How can a small protein grip a surface crowded with positive charge? The site on this target, a flagellar brake protein from Gammaproteobacteria, is ringed with arginines, with a few acidic and greasy side chains among them. A binder must trade water for partners across this patchwork, and ours is a helical minibinder of 84 residues. All structures and binding outcomes here come from calculation rather than experiment.

The target sequence: MIDVITIDELQSSQHWFRKIDVGTRISIQLLDQKQTRMRAELLGFRIGQYIILRYEEDNSTPVSLIGYSAVVRFLVEDLVGECLAFKTEIKHSVRQPDRIIFLTFPDEIHHRPLRNQQRASTEIPAVIRLRDKESSPSYHGNIVDISSGGCRFVFGEEARNKEVKQLPVVISIGGDKRIIPGEIRSSKLEGEQLTIGVKFNEAQNDLEHGPSGLISELEKQQS

The starting binder: SKNSFDELVEIFFDNYEGAMEDLEDNKDKFSEEELAFFESEFKEAKKKVEELVKNGGSKDDIEDVFVEFFQAKDHFEYQLKKKQ

Structure prediction before any mutation:
Amino acid sequence: MIDVITIDELQSSQHWFRKIDVGTRISIQLLDQKQTRMRAELLGFRIGQYIILRYEEDNSTPVSLIGYSAVVRFLVEDLVGECLAFKTEIKHSVRQPDRIIFLTFPDEIHHRPLRNQQRASTEIPAVIRLRDKESSPSYHGNIVDISSGGCRFVFGEEARNKEVKQLPVVISIGGDKRIIPGEIRSSKLEGEQLTIGVKFNEAQNDLEHGPSGLISELEKQQS
Amino acid sequence: SKNSFDELVEIFFDNYEGAMEDLEDNKDKFSEEELAFFESEFKEAKKKVEELVKNGGSKDDIEDVFVEFFQAKDHFEYQLKKKQ
Repeated sequence: MIDVITIDELQSSQHWFRKIDVGTRISIQLLDQKQTRMRAELLGFRIGQYIILRYEEDNSTPVSLIGYSAVVRFLVEDLVGECLAFKTEIKHSVRQPDRIIFLTFPDEIHHRPLRNQQRASTEIPAVIRLRDKESSPSYHGNIVDISSGGCRFVFGEEARNKEVKQLPVVISIGGDKRIIPGEIRSSKLEGEQLTIGVKFNEAQNDLEHGPSGLISELEKQQS
Repeated sequence: SKNSFDELVEIFFDNYEGAMEDLEDNKDKFSEEELAFFESEFKEAKKKVEELVKNGGSKDDIEDVFVEFFQAKDHFEYQLKKKQ
């Protein structure tokens, strides 16, 4: 089921289409008995009238697509990233010069954020060890986003000139109370602030709903 | 700013674990066949992401898997609502 949100919480469908680019990958779920799946890409749109997709045909694709109702899904990366969905109808289908369908332009779009938790100004002090060889320097910083599968870590001032790529790391929280091995999967230098994304080697299941339990444990340690 | 491939992998596993927990929390509402079906759909998406990580997939590739995963999750939630 697609969650319906109020008009006050949902920007108009026109707003979202101004944010997406030609070539955006689109998933189509036909509302037939088989729930046929199709992949497509955005070719264009005319606001309030129609959307144009090029679809990929395979053995499961119905011969005639005109008149099918469908749910269309795609990702946008505004802010934290969202999966958007809308119901529509295939108004027209052509097979020359390419596999093209025309969809009714939707009145409303539903959205689901990619992250299940609010983006918070979470700053959990941590130490990261960049494992190189036999001895590895440690760096202080803050975890600013954490889940069961990974985190984002912002280095303190001491690491401004460090080159960090796909390196094995170990993250220590609460002075070794919690030690999480992982790998650096991304890095981003904005000015002099270095931020990395870390994938944990093993899922941290107690973090699946956010860091509140971890924060509570750290506060207990201080009391 | 924009999510990198690695950030999307991280986000995917967060969502996967949430879906598996929801399945477990509601297992008494479904037959064993229904549970196996939903579990297989979620695990298929997970396997695709693991292959992309291992083999060096593109951002587009993982975005495609994300959309497939949300389709499976929407299906599960729809069926769960019909039981209530």

What happens with E21Y+Q71S? Binder E21 in helix 1 only grazes the target, while Q71 in helix 3 lies against target Q29, R37 and R73. Predicted binding is about unchanged. The binder shifts, Y21 remains peripheral, and S71 hydrogen bonds to R37, which may offset the lost packing.

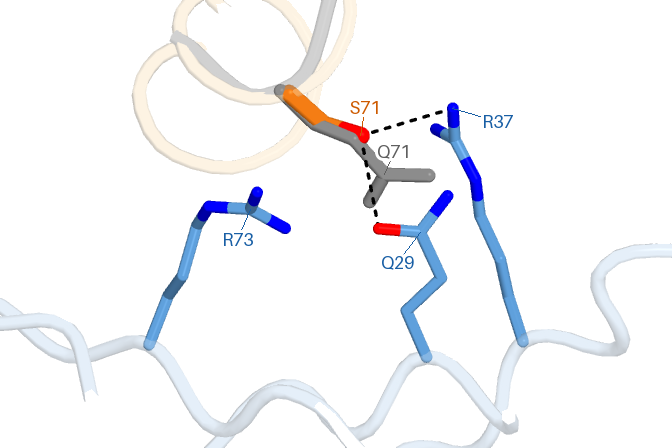
Q71S beside target Q29, R37 and R73, with the old side chain gray, the new one orange and target residues blue. Here and below, any dashes link polar atoms that lie close in one sampled model; the text follows the consensus of the predictions, so the two can differ.

How does N3F+N15F fare? Binder N3, in the opening loop, hydrogen bonds to target E77 and V80, and N15 in helix 1 to the backbone of target L114. The pair is predicted to diminish binding sharply, and no reliable bound arrangement emerges. Phenylalanine side chains cannot hydrogen bond, but this trial cannot say which edit is responsible.

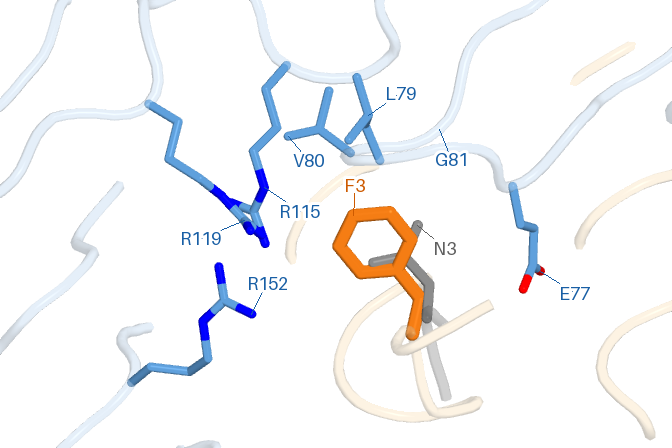
N3F, overlaid on the earlier design's pose, near target E77, V80 and G81.

What about S4D, at a binder loop position with no lasting target contact? It is level by the score. D4 finds no partner either, and the binder shifts, trading some contacts for others.

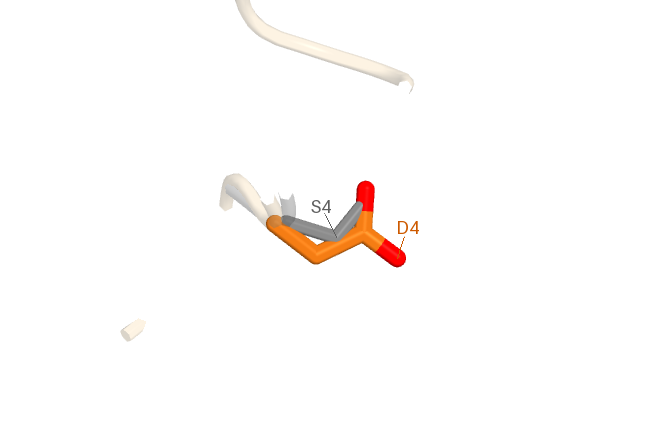
S4D, with no target residue near enough to draw.

What does L8M+E41D do? Binder L8 in helix 1 brushes target E77 and L114, and E41 in helix 2 forms a salt bridge with target R37. The pair is expected to make little difference. M8 settles against L114 while the shorter D41 loses R37, so gain and loss may cancel.

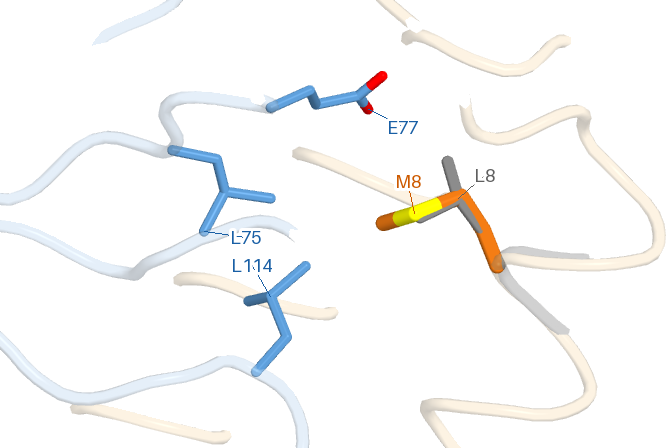
L8M near target L75, E77 and L114.

How does E17D+E63K compare? Binder E17 in helix 1 skims target S148, and E63 in helix 3 rests on target L75, close to the like charge of target E77. The pair is predicted to boost binding and becomes the best design so far. K63 keeps the L75 contact and forms a salt bridge with E77, while D17 pairs with target K199. Turning repulsion into attraction is a likely reason, though either edit could contribute.

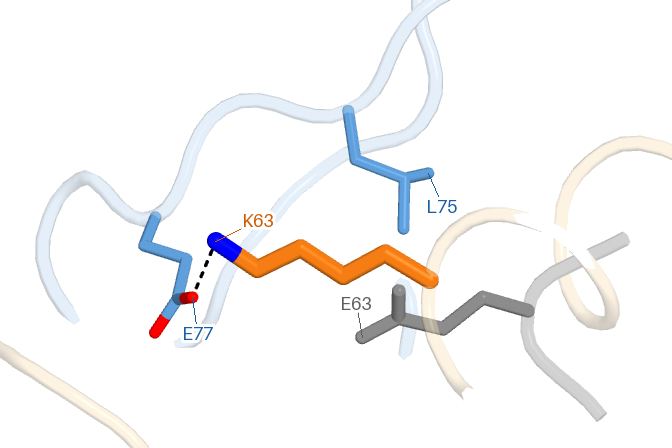
E63K beside target L75 and E77.

Building on that, what comes of N3F+Q71E? Binder N3 hydrogen bonds through its backbone to target E77, and Q71 leans on target Q29 and R73. This variant is predicted to bind better, and both edits are carried forward. F3 keeps the backbone bond and packs against target E77 and G81. E71 hydrogen bonds to Q29 and forms a salt bridge with target R37, as suits an acid among arginines. Since F3 is accepted here, N15F becomes the likelier cause of the earlier loss.

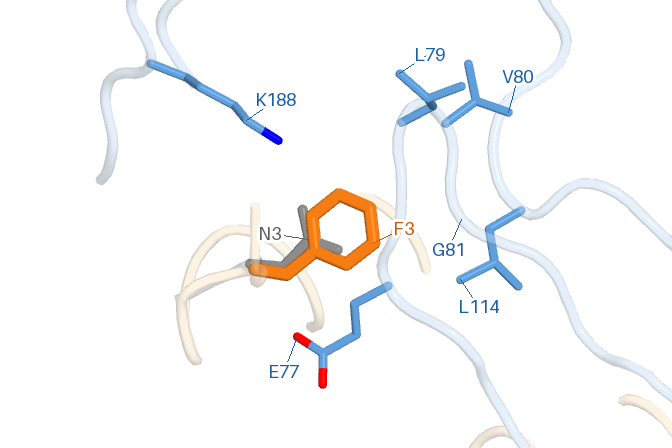
N3F near target E77, V80 and G81.

Where does K2F+F70Y lead? Binder K2 in the loop hardly reaches target E77, whereas F70 in helix 3 nestles among target L75, C83, R112 and L114. The result is far inferior by the score. F2 gains contact with target E77 and L79, but the binder shifts and Y70 loses L75 and R112. The added hydroxyl may suit this largely greasy patch poorly, although F2 could share the blame.

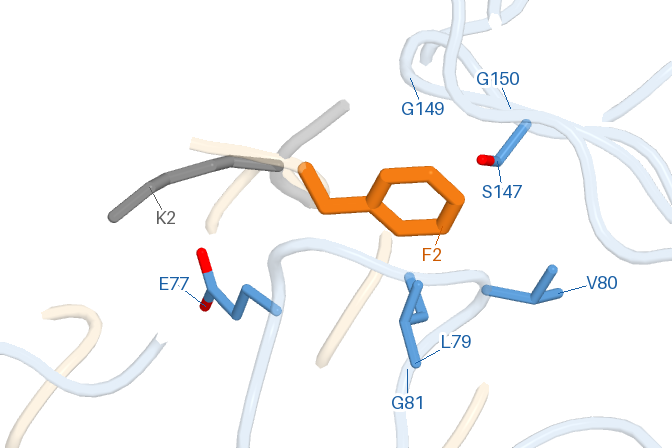
K2F near target E77, L79 and V80.

What of E7Q+E71T? Binder E7 in helix 1 lightly touches target R152, S186 and K188, and E71 engages target Q29, R37 and R73. The pair is expected to hurt. Q7 stays marginal, and T71 hydrogen bonds to R73 but gives up Q29 and the salt bridge with R37. Removing negative charge beside so basic a surface is a plausible cost.

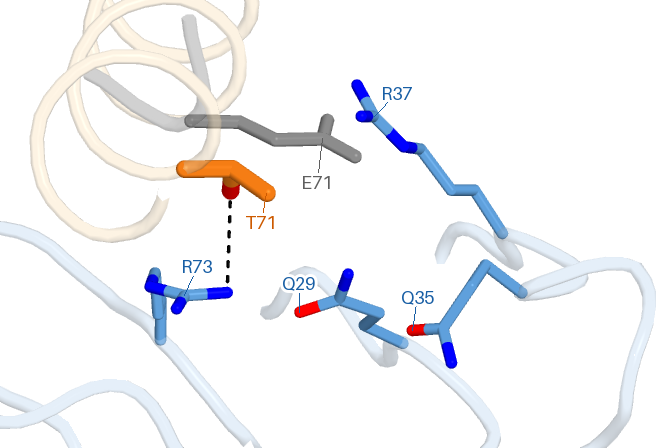
E71T among target Q29, R37 and R73.

How does D17Y+D60E turn out? Binder D17 by now has no steady partner, and D60 in helix 3 sits against target R25. Predicted binding holds roughly steady. Y17 also lacks a partner, and E60 lies near the like charge of target E77, with no evident penalty.

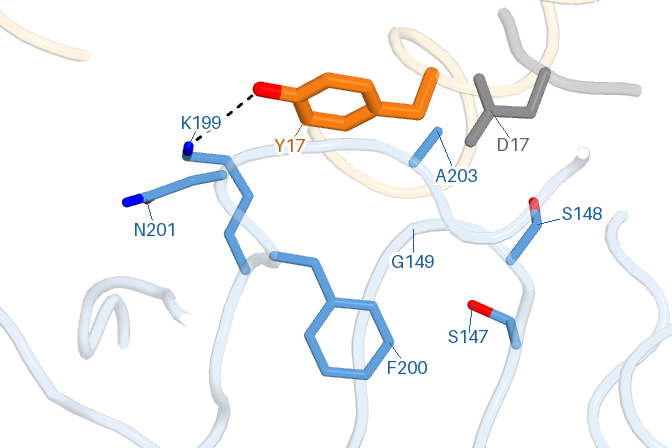
D17Y near target S148, K199 and N201.

What happens with F66L alone? This helix 3 ring of the binder lies on target L75 and L114. The edit is predicted to boost binding, giving a new best design so far. L66 merely brushes L114, so its own contacts do not explain the gain. Elsewhere, binder D60 forms a salt bridge with target R25, and binder D74 and Y78 meet target I5 and D3, respectively. The smaller side chain may let the helix settle differently.

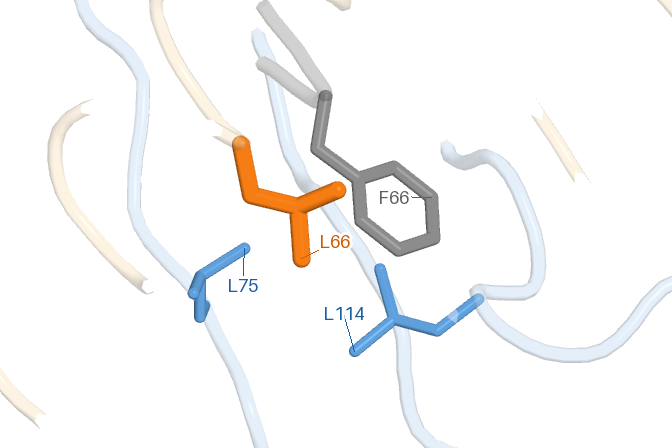
F66L beside target L75 and L114.

What does D14L+D74E bring? Binder D14 in helix 1 forms a salt bridge with target R119, and D74 in helix 3 pairs with target R73 and R112 while touching I5. The variant is predicted to bind much worse. L14 exchanges its salt bridge for packing on target R115, E74 keeps its arginines but loses I5, and the binder shifts. Either the missing charge or the longer acid could be responsible.

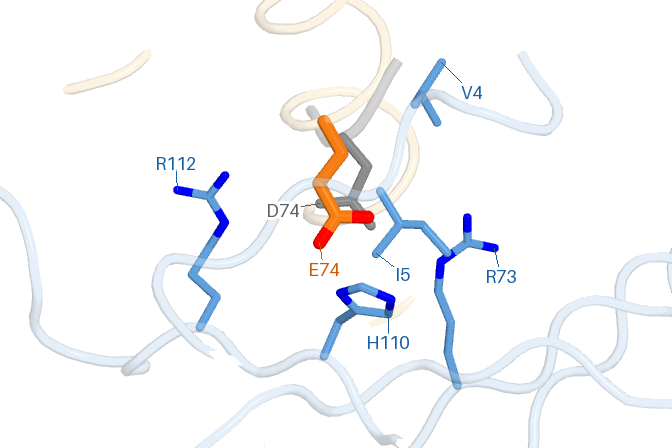
D74E near target I5, R73 and R112.

How about V67F+E68I, both in helix 3? Binder V67 contacts target R73 and L75, and E68 rests on target R37. The variant is about equal by the score and is not kept. F67 extends to target S27 and F74, and I68 still meets R37, but binder D74 and Y78 lose their packing near the start of the target chain. More local contact need not improve the whole.

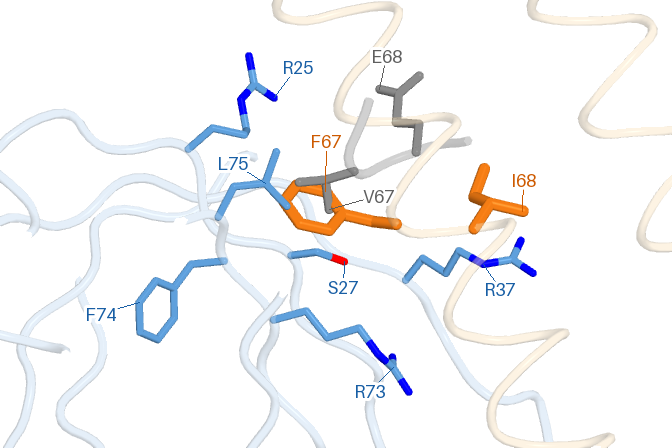
V67F+E68I near target S27, R37, R73 and L75.

What follows from F70N, at the binder ring that now touches target C83, R112 and L114? It is predicted to diminish binding greatly. N70 retains only C83. This lone edit isolates the position, and the small polar amide probably cannot replace the ring's broad nonpolar surface.

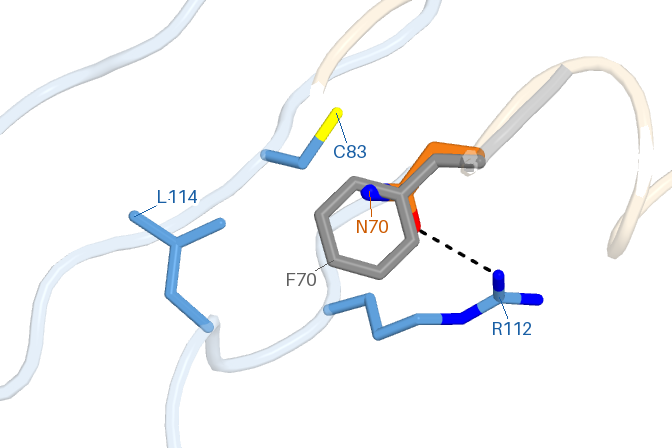
F70N near target C83, R112 and L114.

And F3N+D74N? Binder F3 lies on target E77 and G81, while D74 contacts target I5 and bridges R73 and R112. The pair is expected to hurt badly. N3 hydrogen bonds to E77 but loses the ring's packing, and neutral N74 keeps just a hydrogen bond to R112. Both losses probably weaken the fit, in unknown proportions.

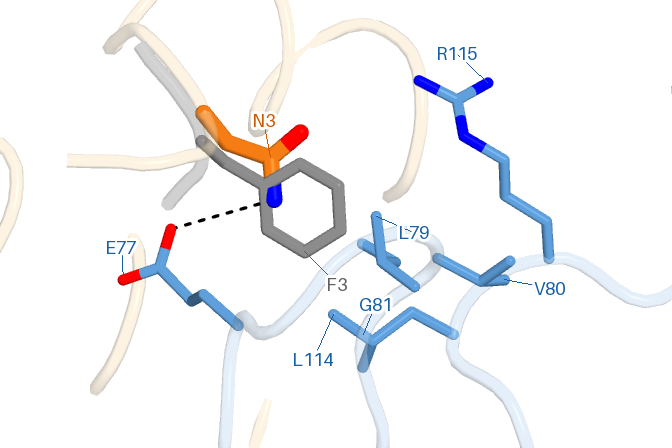
F3N near target E77, V80 and G81.

What does F3K+D17E do? Binder F3 again starts against target E77 and G81, and D17 has no lasting contact. The variant is inferior by the score. K3 touches target E77 and L114 and hydrogen bonds to the backbone of L79 and V80, while E17 stays unpartnered. Position 3 is the likelier cause, perhaps because these polar contacts do not repay the loss of the ring.

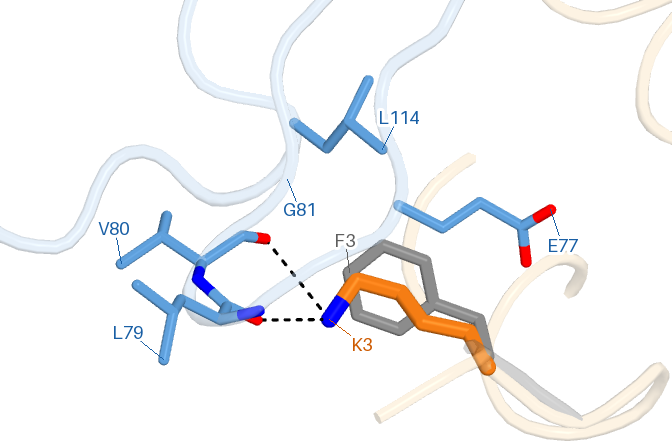
F3K near target E77, L79, V80 and L114.

The overall best design carries N3F+E17D+E63K+F66L+Q71E. It is predicted to bind far better than the start, with a confidently modelled interface.

Its sequence: SKFSFDELVEIFFDNYDGAMEDLEDNKDKFSEEELAFFESEFKEAKKKVEELVKNGGSKDDIKDVLVEFFEAKDHFEYQLKKKQ

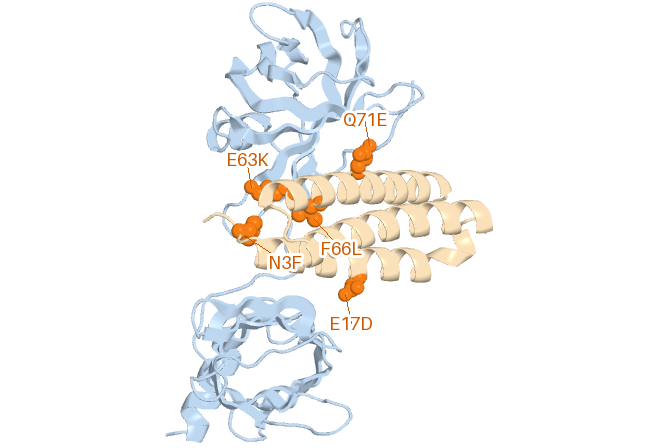
The final complex, target pale blue and binder pale orange, with side chains that differ from the start as orange spheres.

For this target, the predictions favor a nonpolar center surrounded by matched charges, carried mainly by helix 3. The clearest preferences are phenylalanine at binder position 70, against target C83, R112 and L114, and leucine over phenylalanine at 66. Paired edits point, less firmly, to phenylalanine at 3, lysine at 63 facing target E77, and acids facing target arginines: D14 at R119, E71 at R37, and D74 at R73 and R112. Binder D60 and D64 add salt bridges with target R25, while I11 and N15 hold helix 1 against target L114. Binder positions 4, 17 and 21 appear to matter little. The predictions argue against polar groups at 70 and, more tentatively, against a bulky ring at 15, neutralizing the acids at 14, 71 and 74, or lengthening D74.